The starting design was a nanobody of 125 residues, with all three CDR loops resting against a largely helical face of a DUF3095 domain-containing protein from Mesorhizobium.

The target sequence: MLLALDDAISSAVLAGRAADAEIFGVIDLTSKIEARIGAISLGRAIQFVANASVLGYDVRGAMVLYGDPGTPSLRIWDCEHLWAQYAGALLEP

The starting nanobody: QVQLQESGGGLVQAGGSLRLSCTTSGFTGSILLVSWFRQAPGEEREFVGAIHGFPDKTDYADSVKGRFTISRDNAKNTFYLQMNSLKTEDTAVYYCAALVSATGSKLTAESYDYWGQGTQVTVSS

Predicted complex (target, then binder):
Amino acid sequence: MLLALDDAISSAVLAGRAADAEIFGVIDLTSKIEARIGAISLGRAIQFVANASVLGYDVRGAMVLYGDPGTPSLRIWDCEHLWAQYAGALLEP
Amino acid sequence: QVQLQESGGGLVQAGGSLRLSCTTSGFTGSILLVSWFRQAPGEEREFVGAIHGFPDKTDYADSVKGRFTISRDNAKNTFYLQMNSLKTEDTAVYYCAALVSATGSKLTAESYDYWGQGTQVTVSS
């Protein structure tokens, strides 16, 4: 993996972990269509994207939208990195 | 973190029905998957079925498809296993288990982070 998360991005994600985020681009491998995922906390969105492939989803195109308009989305590598490093902290209220 | 407690086990005649409950507490919003397993004496734990934390999606072992149904009540933090048309070979200790983080490319019993203590189901002929 050539991308590493900026400390500022990690800090912003942790600070905003309880605020709502949206997930796009997740394909349910059973139905072959995009899964309908309502708004959930940023922490849970990261957890889901980082873990969902074993649950029968294709997350390669996933994007997590969070923060103010214009904030770059989190991609699967971002979510895997954040989950590997912070796991429990991402889910704390 | 997450705590699980099964209830609803008991003795039932073959052909009968029973509903098991799995009550969850703690960081229940962190649960990705709740699964039911069963274990008969001298055997390894066997997957029975699963329900996703979200979106709602269920999966079942072939041996129980059409007879067992998993559902949930989010207001009560409780998952249910409705067992119909019970057979003597369904006799086992039933466990619920919760997944918070995946550790490989396939789910096994060792993948689950949290387990209940189990509830006995005995199906008599």

All structures and binding effects here were computed rather than measured, and they may be mistaken. Numbering runs sequentially along each chain, without an antibody scheme.

Let us walk across that interface. CDR1 made backbone hydrogen bonds to target Arg44 and Gln47, while binder Leu32 lay against target Gln47 and Asn51, and binder Leu33 against target Leu55. In CDR2, His52, Phe54 and Pro55 covered a mostly hydrophobic patch including target Ile40, Phe48, Leu55 and Tyr57, and binder Lys57 formed a salt bridge with target Asp28. CDR3 met the target at Gln47, Asn51, Val54 and Trp83.

## Tyrosine at 52

It would seem from the prediction that p.His52Tyr left affinity for the target far lower. In CDR2, the histidine had rested against target Leu55 and Tyr57; with tyrosine, no reliable pose emerged. Perhaps the larger ring did not fit, but we had no contacts to confirm that.

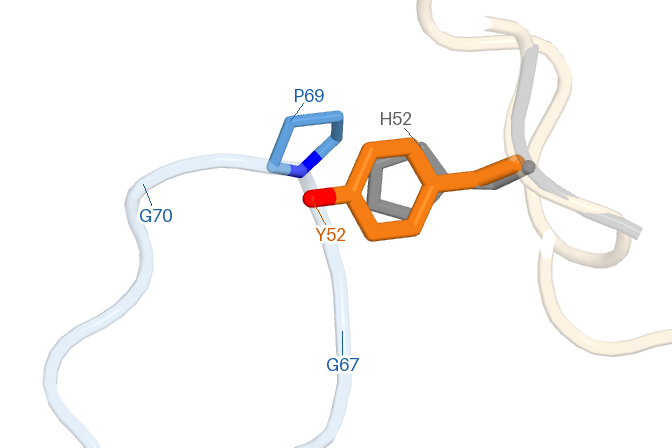
Here is p.His52Tyr, with the old binder overlaid on the new pose, the old side chain gray, the new one orange, and target Gly67, Pro69 and Gly70 blue. Here and below, any dashes link polar atoms that lie close in one sampled model; the discussion ignores those that don't recur across predictions.

## Arginine at 52

Given p.His52Arg, the variant was expected to fall far short of the parent sequence in binding the target. Again the binder could not be placed with confidence. Arginine and tyrosine differ chemically but both outsize histidine, which suggested limited room beside target Leu55 and Tyr57.

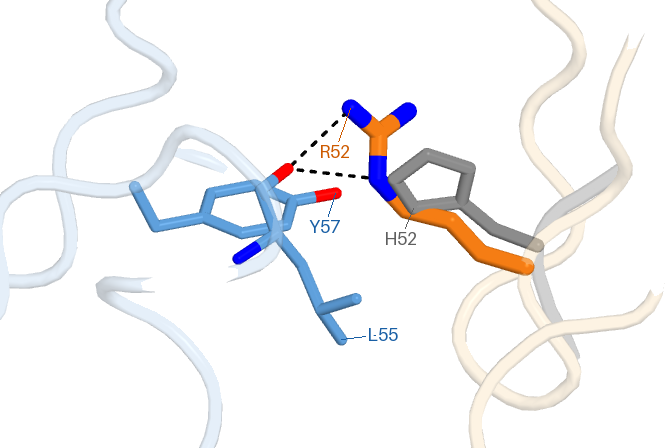
This is p.His52Arg with target Leu55 and Tyr57.

## Positions 55 and 105

Next to be assessed was p.Pro55Arg + p.Ser105Asn, whose predicted binding was about on par with that of the parent sequence. The CDR2 proline had packed against target Phe48 and Tyr57. Arginine gave up Phe48, but formed a salt bridge with target Asp28, touched target Ala35, and both contacted and hydrogen-bonded to Tyr57. Polar gains may have offset lost hydrophobic packing. In CDR3, residue 105 only grazed target Val54 either way. Neither replacement was kept.

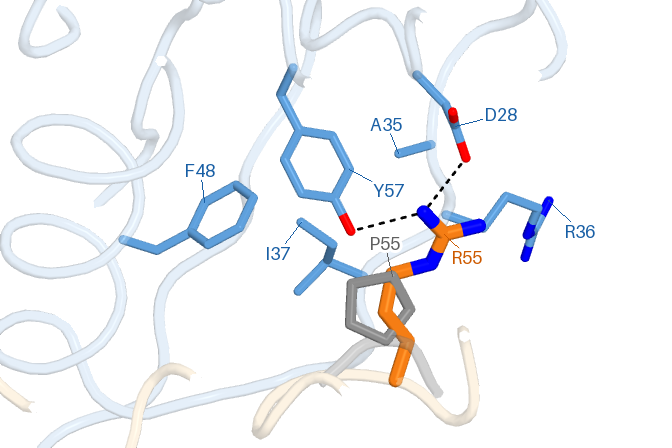
We see p.Pro55Arg among target Asp28, Ala35, Arg36, Ile37, Phe48 and Tyr57.

## Positions 27 and 32

Following p.Phe27Leu + p.Leu32Phe, the modelled complex was less stable. Both sat in CDR1, where residue 27 had no lasting target contact before or after. Phenylalanine at 32 retained target Gln47 and Asn51 and also reached Phe48, Ala52 and Leu55. That wider footprint did not explain the decline, and the starting design remained the parent sequence.

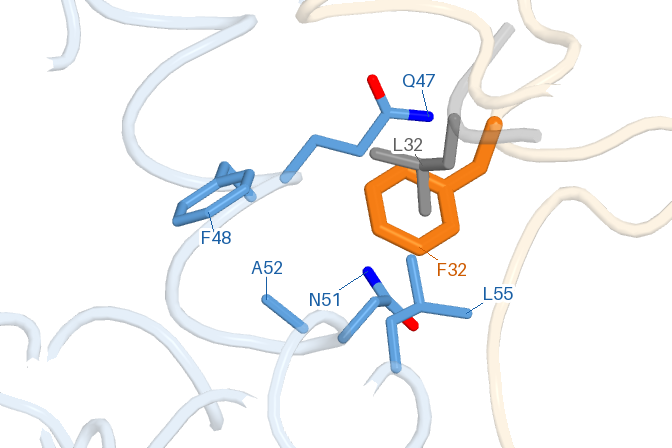
The view shows p.Leu32Phe with target Gln47, Phe48, Asn51, Ala52 and Leu55.

## Positions 29 and 53

It would seem that p.Gly29Ser + p.Gly53Ser left predicted affinity far higher. In CDR1, residue 29 kept its backbone hydrogen bond to target Arg44; in CDR2, residue 53 went from no steady contact to brushing that same arginine. Notice the neighbours, too: binder Ile31 gained a backbone hydrogen bond to Arg44, and binder Leu32 reached target Leu55. Serine allows less backbone freedom than glycine, so the loops may have been steadied, though we cannot credit either replacement alone. This variant became the parent sequence.

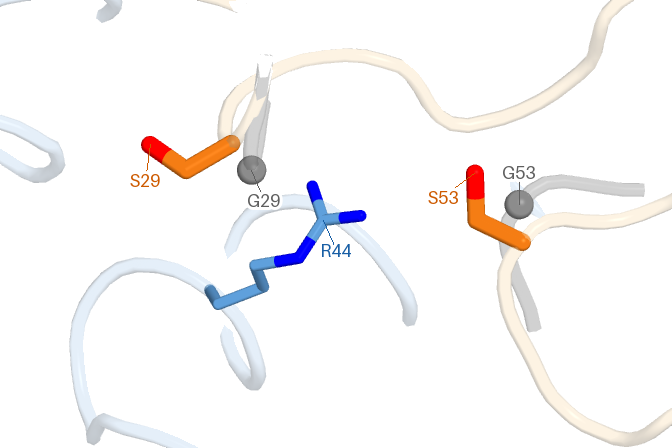
Here is p.Gly29Ser + p.Gly53Ser with target Arg44.

## Alanine at 33

Given p.Leu33Ala, the variant was expected to surpass the parent sequence in binding. By now this CDR1 leucine only skimmed target Leu55, whereas the smaller alanine packed against it. Binder Leu99 in CDR3 also gained contact with Leu55, while binder Leu32 lost it. Trimming the side chain plausibly let the target leucine settle more snugly. The alanine joined both serines in the parent sequence.

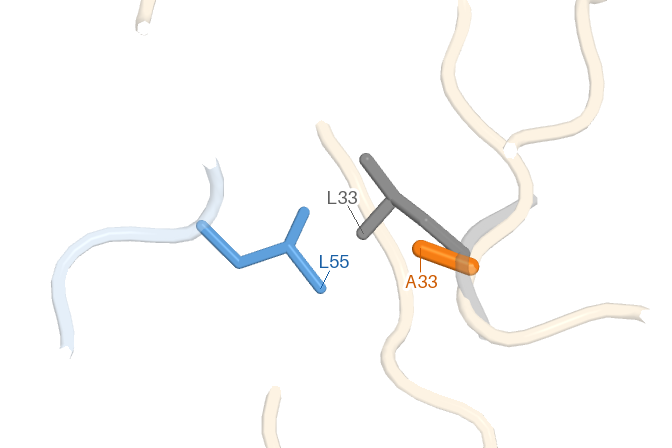
This is p.Leu33Ala beside target Leu55.

## Positions 52 and 106

For p.His52Gln + p.Lys106Tyr, computed binding was far weaker than that of the parent sequence. Glutamine preserved histidine's packing against target Leu55 and Tyr57 and its hydrogen bond to Tyr57, adding one to the Leu55 backbone. In CDR3, where lysine had hardly met target Val54, tyrosine made a backbone-to-backbone hydrogen bond with it and leaned on Leu55. But the pose shifted: binder Ser30 and Ile31 lost their backbone bonds to target Arg44, and binder Phe27 lost a contact it had acquired with target Leu91. The local gains apparently came at CDR1's expense.

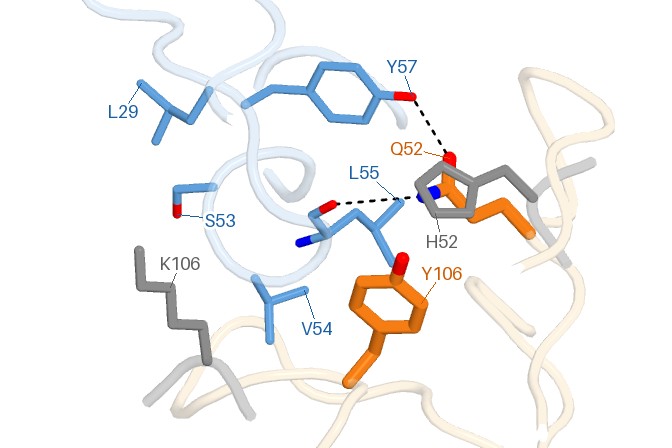
We see p.His52Gln + p.Lys106Tyr with target Leu29, Ser53, Val54, Leu55 and Tyr57.

## Positions 104 and 106

Following p.Gly104Lys + p.Lys106Tyr, the complex was predicted to be much less stable. CDR3 residue 104 remained at the fringe of target Val54. The tyrosine again bonded to the Val54 backbone, and packed against target Val54 and Leu55. Once more binder Ser30 lost its backbone bond to target Arg44, suggesting a similar trade between loops.

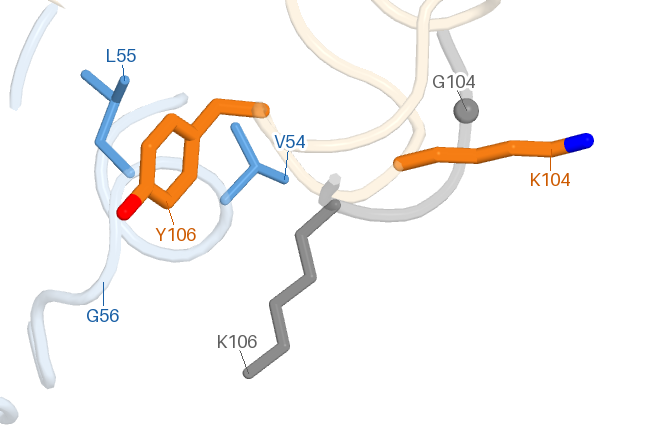
With the old binder overlaid on the new pose, p.Gly104Lys + p.Lys106Tyr appears beside target Val54, Leu55 and Gly56.

## Arginine at 104

On its own, p.Gly104Arg seemed to leave computed affinity lower. Arginine, like glycine, scarcely reached target Val54, so the contacts offered no explanation. Possibly CDR3 benefited from glycine's flexibility here.

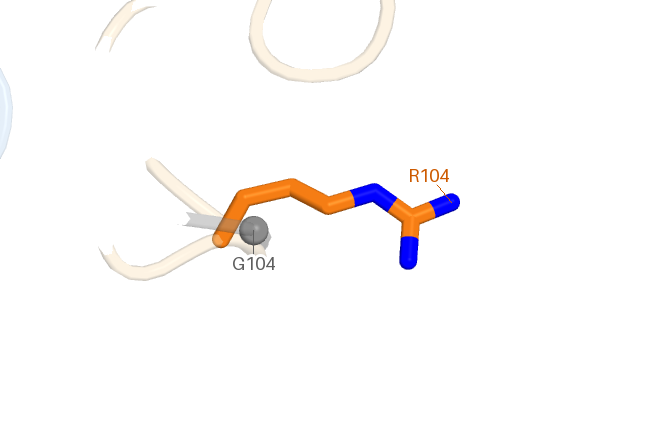
This is p.Gly104Arg, with no target residue near enough to draw.

## Positions 32 and 105

With p.Leu32Val + p.Ser105Asp, the variant was expected to bind far less well than the parent sequence. Binder Leu32 had lain against target Gln47, Phe48 and Asn51, and binder Ser105 had brushed target Val54; the variant gave no trustworthy pose. Valine's shorter reach or aspartate's charge might have been responsible, but we could not separate them.

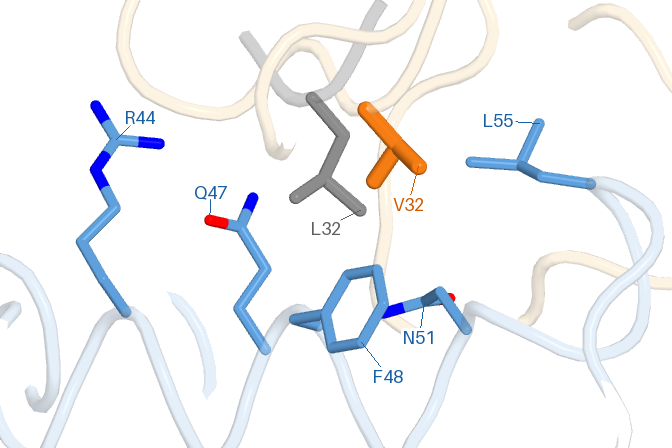
Here is p.Leu32Val with target Arg44, Gln47, Phe48, Asn51 and Leu55.

## Glutamine at 52

It was then p.His52Gln alone that was assessed, and its predicted binding was weaker than that of the parent sequence. Glutamine maintained the packing against target Leu55 and Tyr57 and the hydrogen bond to Tyr57. Yet binder Ser30 lost its backbone bond to target Arg44, and binder Ala33 came away from Leu55. Histidine's compact, rigid ring may have seated the surrounding loops in a way that glutamine, arginine and tyrosine could not.

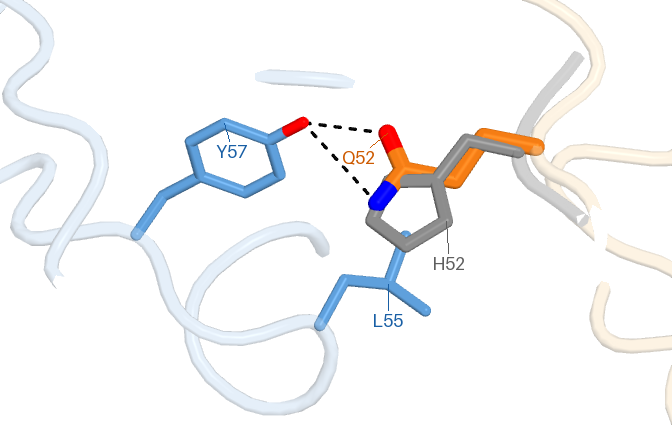
The view shows p.His52Gln with target Leu55 and Tyr57.

## Tyrosine at 106

Following p.Lys106Tyr alone, the modelled complex was far less stable. Lysine's glancing contact again gave way to a backbone bond with target Val54 and packing against target Leu55. Meanwhile binder Phe27 left target Leu91, and binder Ser30 lost its backbone bonds to target Arg44 and Gln47. So this replacement was enough for a large predicted loss, perhaps because the ring levered CDR1 out of place.

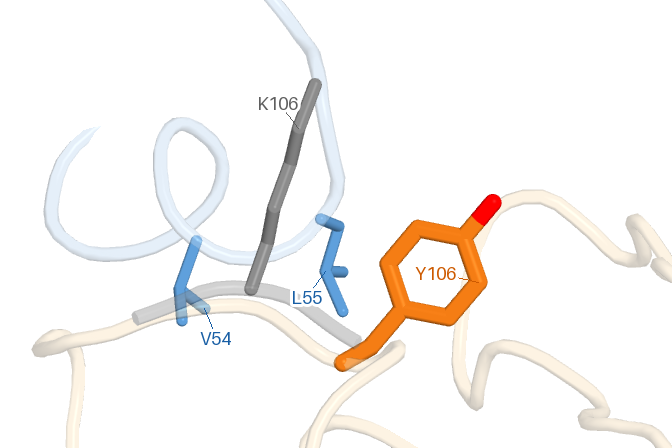
We see p.Lys106Tyr with target Val54 and Leu55, the old binder superimposed on the new pose.

## Positions 31 and 102

It would seem that p.Ile31Leu + p.Ala102Tyr left predicted affinity much lower. CDR1 residue 31 kept its backbone bond to target Arg44. In CDR3, tyrosine retained alanine's backbone bond to target Asn51 and its contact with target Val54, but no longer packed against Asn51. The ring may have been too bulky to lie close to the helix, although the leucine could also have contributed.

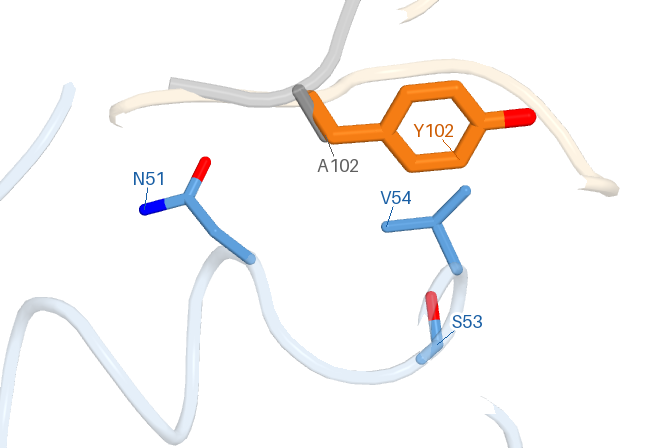
This is p.Ala102Tyr with target Asn51, Ser53 and Val54.

## Positions 54 and 106

Given p.Phe54Ile + p.Lys106Phe, binding was expected to fall far below that of the parent sequence. In CDR2, phenylalanine had spanned target Ile37, Ile40, Arg44 and Phe48; isoleucine missed Ile37. The new phenylalanine at binder position 106 engaged target Val54 and Leu55 much as tyrosine had. Elsewhere, binder Leu32, Ala33 and His52 lost their packing against target Phe48, Leu55 and Tyr57, respectively. Either replacement could have loosened this hydrophobic centre.

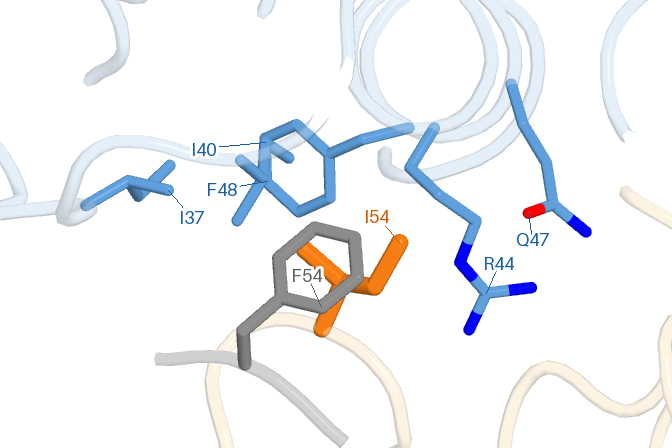
Here is p.Phe54Ile among target Ile37, Ile40, Arg44, Gln47 and Phe48.

## Positions 31 and 33

When p.Ile31Phe + p.Ala33Arg was assessed, its computed binding was far weaker than that of the parent sequence. Binder residue 31 still made its backbone bond to target Arg44, but arginine only grazed target Leu55, where alanine had nestled. Binder Leu32 regained Leu55, while binder His52 lost both its packing and its hydrogen bond with target Tyr57. A long, charged side chain probably suited this hydrophobic spot poorly, though it was not tested alone.

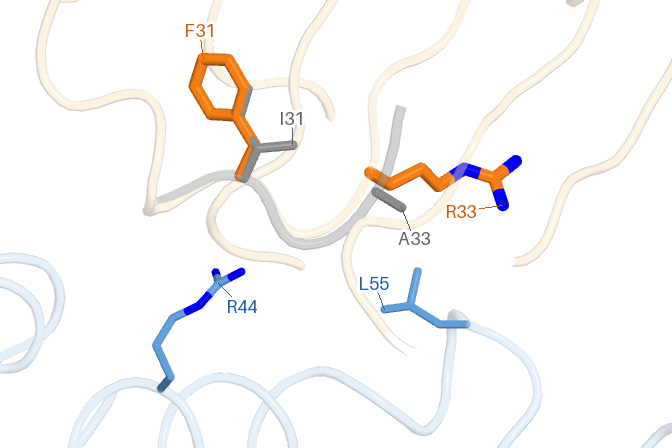
The view shows p.Ile31Phe + p.Ala33Arg with target Arg44 and Leu55.

## Tryptophan at 111

Following p.Ser111Trp, the complex was predicted to be far less stable. The small CDR3 serine had sat against target Val54, and with tryptophan no dependable pose was found. Crowding by the large indole ring was a reasonable guess, but only a guess.

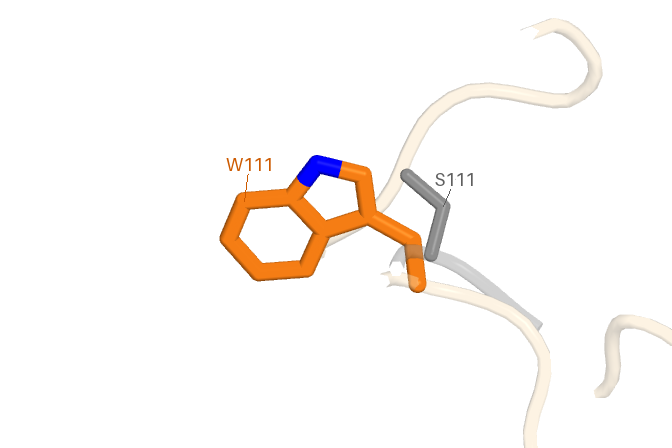
This is p.Ser111Trp, with the old binder overlaid on the new pose and no target residue close enough to draw.

## Positions 54 and 99

It would seem that p.Phe54Leu + p.Leu99Val left modelled affinity far lower. Leucine at binder position 54, like isoleucine, held target Ile40, Arg44 and Phe48 but missed Ile37. In CDR3, Leu99 had packed against target Val54 and Leu55, whereas valine found no lasting partner. Binder Leu107 gained a backbone-to-backbone bond with Val54, apparently too little to repay the shortening of two hydrophobic side chains.

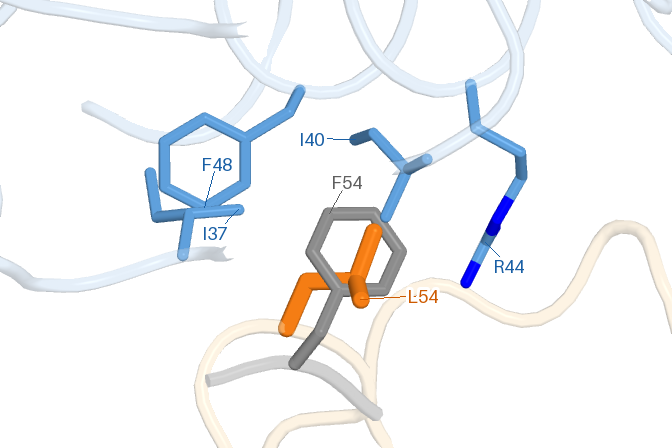
We see p.Phe54Leu with target Ile37, Ile40, Arg44 and Phe48.

## What the target asked for

The best design overall carried p.Gly29Ser + p.Leu33Ala + p.Gly53Ser, the only replacements retained. It had a confidently modelled interface and was predicted to bind far better than the starting nanobody.

Its sequence: QVQLQESGGGLVQAGGSLRLSCTTSGFTSSILAVSWFRQAPGEEREFVGAIHSFPDKTDYADSVKGRFTISRDNAKNTFYLQMNSLKTEDTAVYYCAALVSATGSKLTAESYDYWGQGTQVTVSS

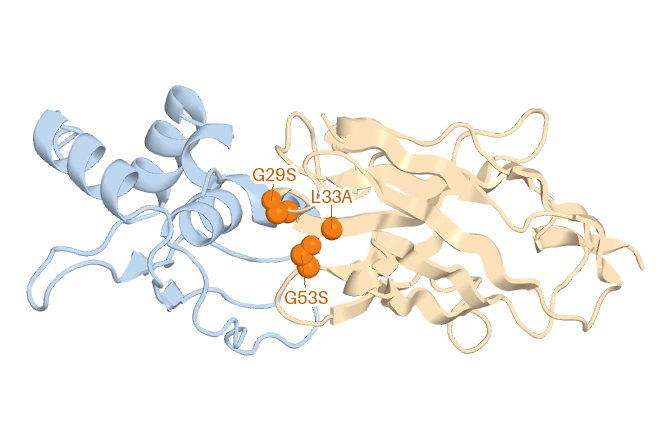
The whole final complex shows the target in pale blue, the binder in pale orange, and the side chains from p.Gly29Ser + p.Leu33Ala + p.Gly53Ser as orange spheres.

So what should we take home? The predictions favored a binder whose residues 29 to 31 held target Arg44 and Gln47 through backbone hydrogen bonds, with serines at 29 and 53 preferred, as a pair, to glycines. Around target Phe48, they favored hydrophobic side chains with enough reach, binder Leu32 and Phe54, though these were only changed alongside other positions. Around target Leu55 and Tyr57, they favored a small alanine at binder position 33, a compact histidine at 52 and, less certainly, a leucine at 99. Binder Lys57 supplied the salt bridge to target Asp28, and binder residues 100 to 102 hydrogen-bonded to target Gln47, Trp83 and Asn51.

The predictions disfavored larger or more flexible side chains at binder position 52, and added bulk in CDR3 near target Val54: arginine at 104, an aromatic ring at 106, tryptophan at 111 and possibly tyrosine at 102. Above all, they favored keeping CDR1's backbone bonds over gaining new contacts elsewhere.